Side-chain swaps in a nanobody against a bacterial IS3 family transposase

Target, IS3 family transposase: MINFTRKKTSRKKHSAAFKAQVAIEAIKEQETLSELSKRFGVHPQMISTWKREFLSRSPEIFSTKAPDEEDEKRE

Starting nanobody, numbered sequentially along the chain: QVQLQESGGGLVQAGGSLRLSCAASGNISSIIARGWYRQAPGKEREFVAGIVFIPIYYADSVKGRFTISRDNAKNTVYLQMNSLKPEDTAVYYCAAWDYRRTRFYWGQGTQVTVSS

All structures and effects on binding described here are estimates from computer prediction, and none is measured.

Variant 1. Y57T replaces CDR2 Tyr57, which hydrogen-bonds to target Ser58 and packs against Pro59 and Phe62. R103K replaces a CDR3 arginine that grazes target Asp71 and Arg74. Predicted binding is essentially unchanged, and the starting design remains the template. Thr57 keeps only Pro59 and Lys103 has no stable partner, so the hydrogen bond appears dispensable.

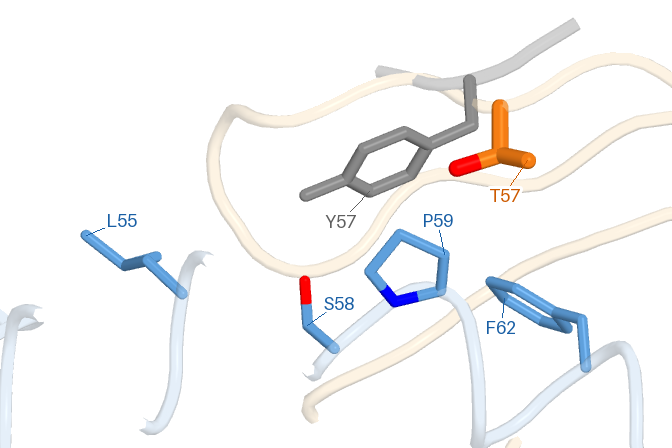
Y57T beside target Ser58, Pro59 and Phe62, with the old side chain gray, the new one orange and target residues blue. Throughout, dashed lines are the polar contacts of just the one model drawn; a bond that most other predictions lack is treated as absent in the text.

Variant 2. W97Y and Y99W exchange CDR3 aromatics: Trp97 rests on target Ile61, and Tyr99 on target Gln21 and Ile24. The pair is predicted to stabilize the complex and becomes the template. Tyr97 retains Ile61, Trp99 also reaches target Ala20, and binder Phe104 gains target Phe62. The larger indole plausibly covers more of the helix, although neither swap is isolated.

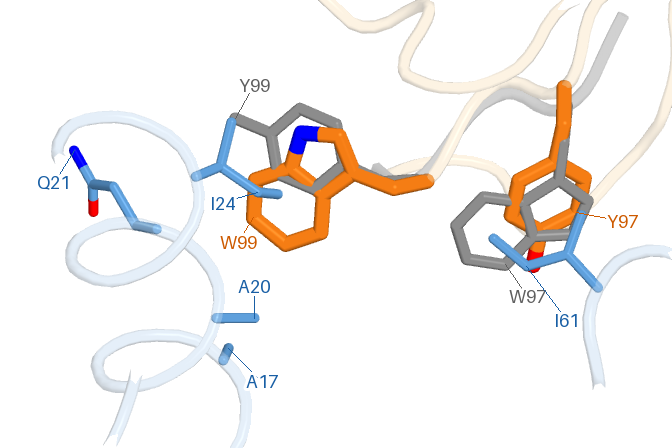
W97Y and Y99W with target Ala20, Gln21, Ile24 and Ile61.

Variant 3. P55S removes a CDR2 proline lying against target Leu55, while Y97V removes the ring on target Ile61. Predicted affinity is far lower, and both are discarded. No reliable pose emerges. Valine may be too short to reach Ile61, or serine may lose useful nonpolar contact.

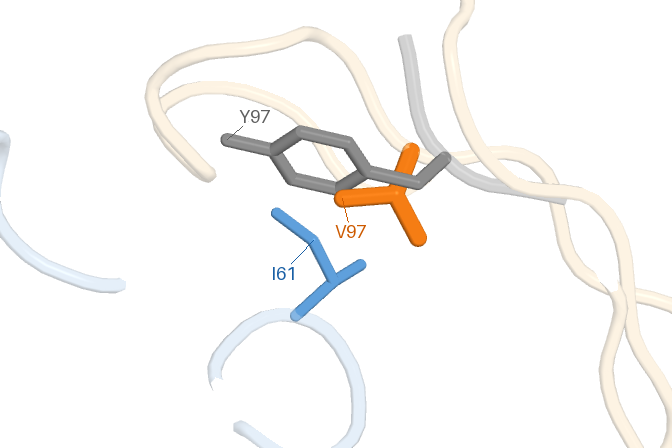
Y97V beside target Ile61.

Variant 4. Y57H alters the tyrosine on target Ser58, Pro59 and Phe62, and W99Y restores the original residue over target Ala20, Gln21 and Ile24. The variant scores below the template and is dropped. Its placement is uncertain, but since position 57 tolerates threonine, losing the indole is the likelier cause.

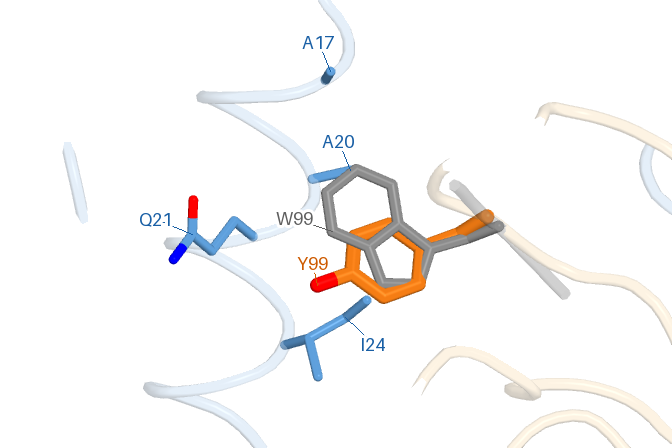
W99Y with target Ala20, Gln21 and Ile24.

Variant 5. A33M lengthens a CDR1 alanine that sits against target Ile61 and Phe62. W99L replaces the indole on target Ala20, Gln21 and Ile24. Together they are predicted to destabilize the complex severely, so the template stands. Without a trustworthy pose, crowding by methionine and insufficient reach by leucine are both possible.

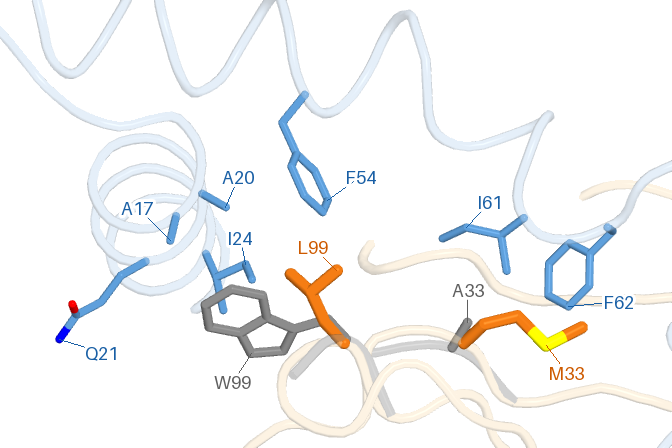
A33M and W99L laid onto the earlier design's pose, near target Ala20, Gln21, Ile24, Ile61 and Phe62.

Variant 6. In CDR2, F53K replaces the ring on target Ile24 and Ile27, and I54L changes a residue with no persistent contact. Predicted binding is sharply reduced, and neither is kept. The model cannot place the binder confidently. A charge on this hydrophobic patch is the more probable culprit.

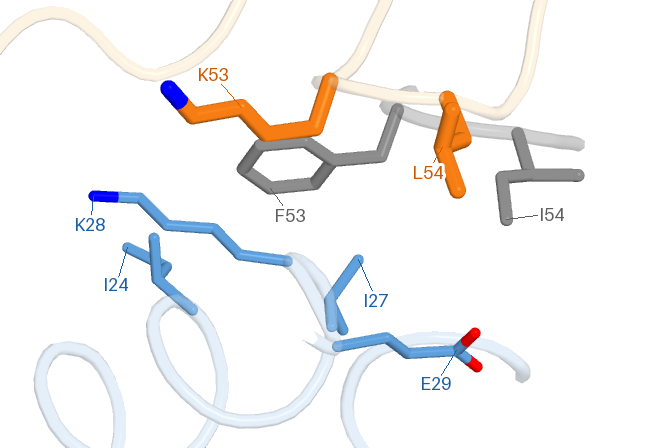
F53K and I54L near target Ile24, Ile27, Lys28 and Glu29.

Variant 7. V52I enlarges the CDR2 valine against target Ser58, Ile61 and Phe62, while Y57L replaces the tyrosine on target Ser58, Pro59 and Phe62. The variant scores level with the template, which is retained. Ile52 keeps Ser58 and Phe62, and Leu57 touches only Pro59. Both sites seem to accept aliphatic alternatives.

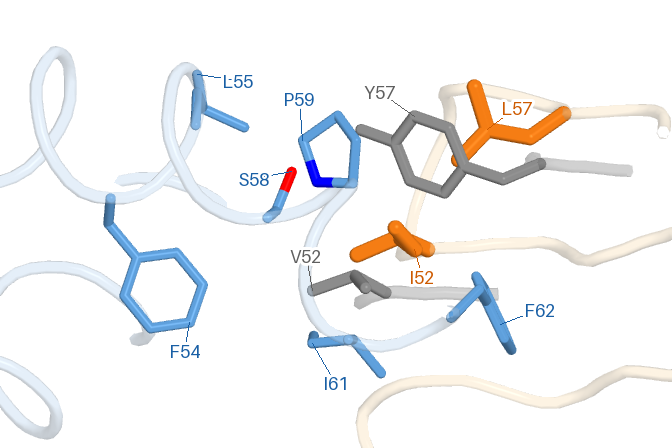
V52I and Y57L with target Ser58, Pro59, Ile61 and Phe62.

Variant 8. V52S makes the residue against target Ser58, Ile61 and Phe62 polar, and Y97A truncates the tyrosine on target Ile61. Predicted affinity falls far below that of the template, which stays. No dependable pose results. Both swaps remove nonpolar surface around Ile61, which probably leaves it poorly covered.

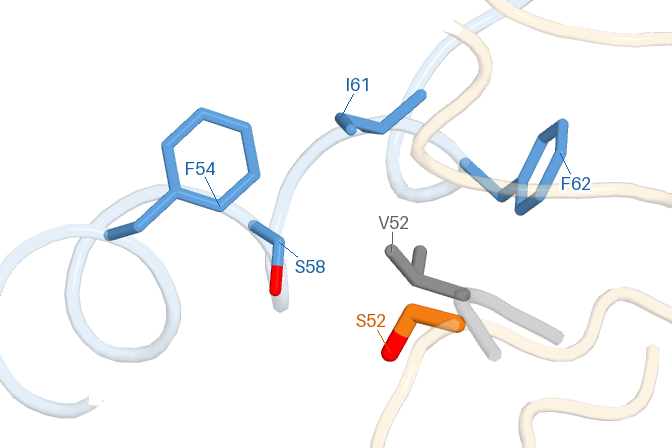
V52S with target Ser58, Ile61 and Phe62.

Variant 9. W99Y shrinks the ring on target Ala20, Gln21 and Ile24, and R100L replaces a CDR3 arginine that brushes target Gln21. Predicted binding is reduced, and the pair is set aside. The pose is unresolved. W99Y is shared with variant 4, which strengthens the inference that tryptophan suits this site better than tyrosine.

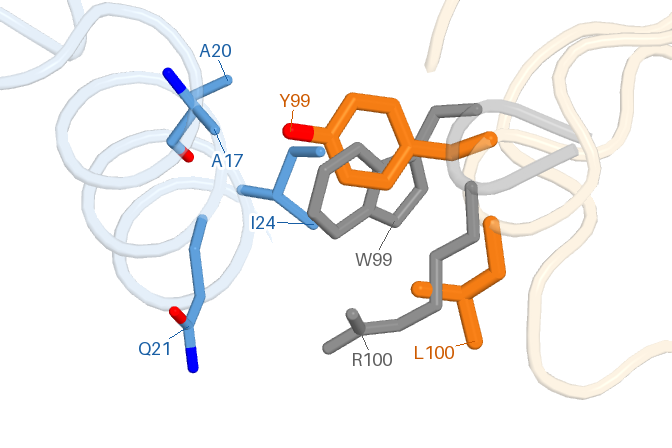
W99Y and R100L near target Ala20, Gln21 and Ile24.

Variant 10. F53L replaces the phenylalanine on target Ile24 and Ile27, and W99R the tryptophan on target Ala20, Gln21 and Ile24. Predicted affinity is about the same, so the template is kept. Leu53 holds both isoleucines, and Arg99 retains Gln21 and Ile24, perhaps because its long chain and flat tip partly mimic an indole. Binder Ile32, Ala33 and Phe104 lose target Phe54, Ile61 and Phe62, respectively, at no evident cost.

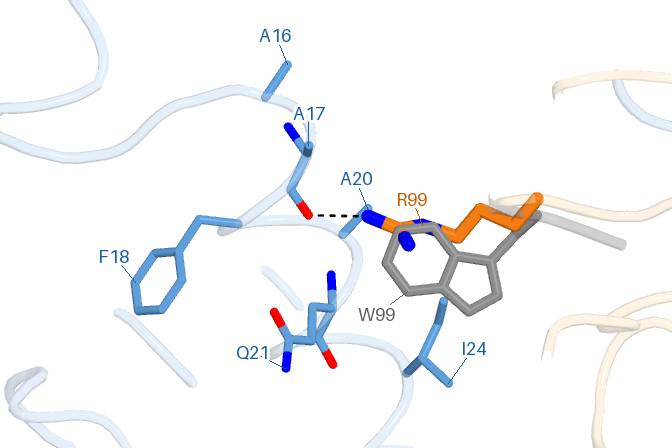
W99R with target Ala20, Gln21 and Ile24.

Variant 11. I28L changes a CDR1 residue with no lasting target contact, and P55L replaces the proline against target Leu55. Predicted binding is improved, making this the template. Leu28 stays clear of the target, and binder Leu55 only skims target Leu55 and Ser58, but binder Phe53 gains target Phe54. Removing proline may let CDR2 settle differently, though Leu28 could also contribute.

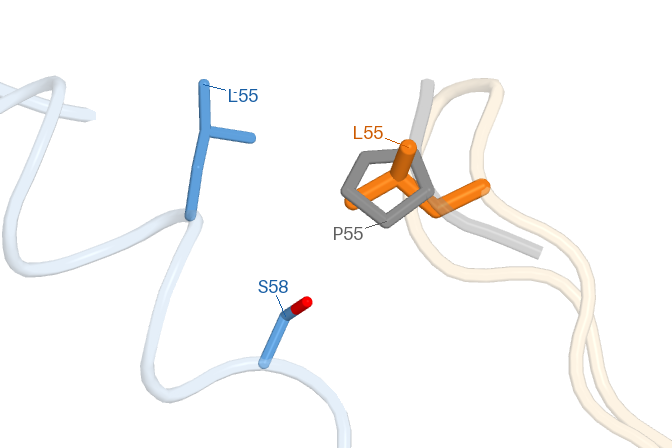
P55L with target Leu55 and Ser58.

Variant 12. R100S and R103K replace CDR3 arginines that lightly touch target Gln21 and Glu75, respectively. The variant scores below the template and is not carried forward. Ser100 has no stable contact, and Lys103 grazes target Glu70. Such marginal contacts do not explain the decline.

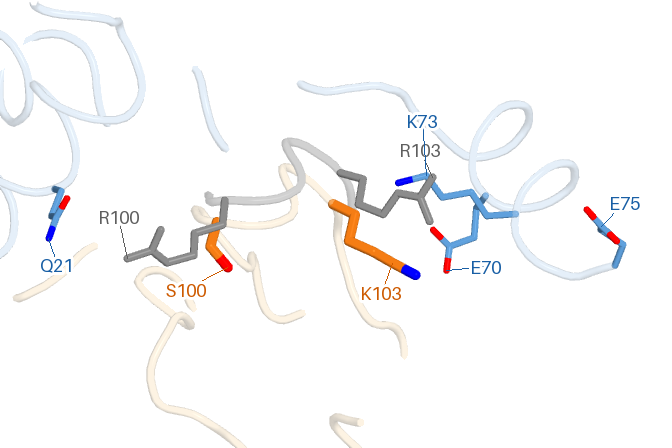
R100S and R103K near target Gln21, Glu70 and Glu75.

Variant 13. F53K replaces the ring on target Ile24, Ile27 and Phe54, and Y57R the tyrosine on target Ser58, Pro59 and Phe62. The swaps are predicted to destabilize the complex greatly and are discarded. No credible pose is found. As in variant 6, lysine probably suits the hydrophobic patch poorly, and Arg57 may add to the penalty.

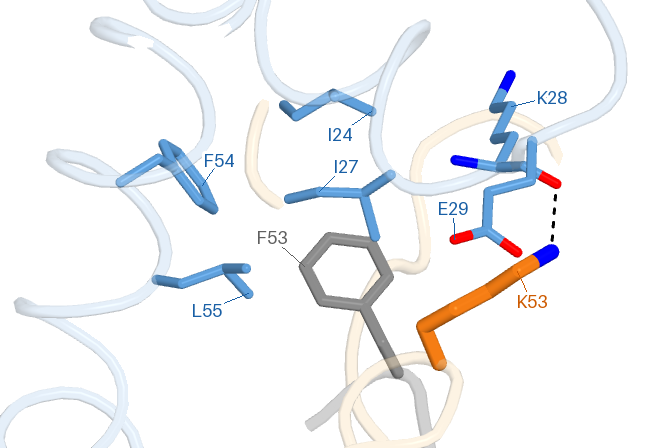
F53K with target Ile24, Ile27 and Phe54.

Variant 14. Y57L again replaces the tyrosine on target Ser58, Pro59 and Phe62, now with F104M, which removes a CDR3 ring from target Ile61. Predicted affinity is higher, and both enter the template. Leu57 packs against Pro59 and Phe62, while Met104 brushes Ile61 and target Asp71. Framework Trp106 gains a hydrogen bond to Asp71, and binder Val52 loses Ile61. The flexible methionine may permit this adjustment, but its effect is not isolated.

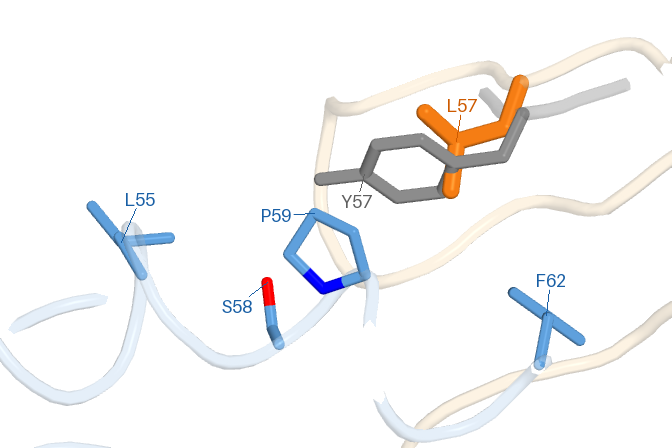
Y57L with target Ser58, Pro59 and Phe62.

Variant 15. I32L alters the CDR1 residue on target Phe54 and Ile61, and F53I the ring spanning target Ile24, Ile27, Phe54 and Leu55. Predicted binding is reduced, leaving the template in place. Leu32 adds Ile24, while Ile53 trades Phe54 and Leu55 for target Lys28. Binder Val52 regains Ile61, and Trp106 loses its hydrogen bond. Isoleucine may be too compact to bridge the helices.

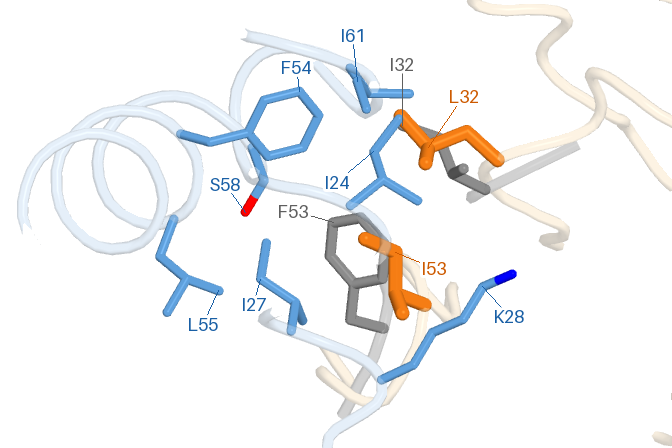
I32L and F53I with target Ile24, Ile27, Lys28, Phe54, Leu55 and Ile61.

Variant 16. I54Y places a ring at a CDR2 position with no steady contact, and L57P replaces the leucine on target Pro59 and Phe62. The variant scores above the template and replaces it. The pose shifts: Tyr54 meets target Leu55, Pro57 keeps Phe62, binder Phe53 leaves target Ile24, and the Trp106 hydrogen bond disappears. Added aromatic packing and a stiffer backbone may both help.

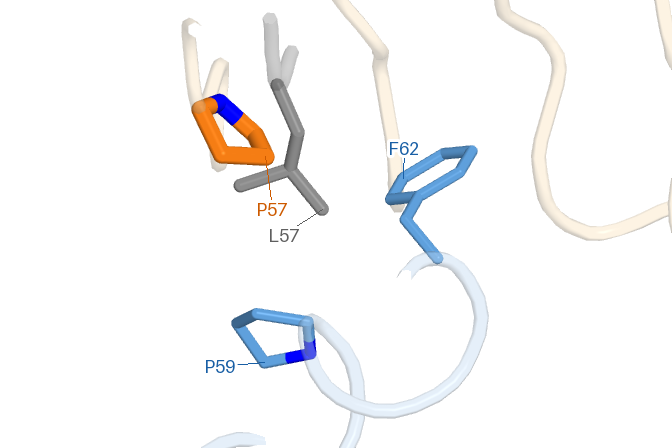
L57P with target Pro59 and Phe62.

Variant 16 is the best design overall, carrying I28L, I54Y, P55L, Y57P, W97Y, Y99W and F104M relative to the start. Its predicted binding is greatly improved, with moderate confidence in the modelled interface.

Final sequence: QVQLQESGGGLVQAGGSLRLSCAASGNLSSIIARGWYRQAPGKEREFVAGIVFYLIPYADSVKGRFTISRDNAKNTVYLQMNSLKPEDTAVYYCAAYDWRRTRMYWGQGTQVTVSS

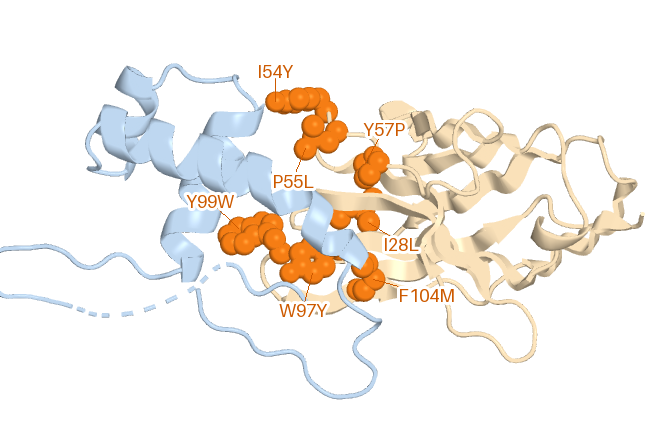
The final complex, with the target pale blue, the binder pale orange and side chains that differ from the start as orange spheres.

The predictions favor largely nonpolar coverage of the target's helical surface from Ala20 to Ile27 and from Phe54 to Phe62. Binder Ile32, Ala33, Val52 and Pro57, with framework Tyr37 and Phe47, cover the region around target Ile61 and Phe62, and Tyr37 hydrogen-bonds to the Phe62 backbone. Binder position 97 appears to need an aromatic on Ile61, where tyrosine also hydrogen-bonds to the backbone of target Ile2.

Position 99 favors tryptophan over target Ala20, Gln21 and Ile24, although arginine is tolerated. Position 53 suits phenylalanine or leucine against target Ile27, and the best design adds Tyr54 on target Leu55 and binder Leu55 on target Pro59. Position 57 accepts varied uncharged residues and needs no hydrogen bond.

Because every swap is paired, the cautions are inferences. The predictions most consistently disfavor lysine at binder position 53, small residues at 97 and a return to tyrosine at 99. Methionine at 33, serine at 52 or 55 and leucine at 99 are also suspect, each on the evidence of a single variant.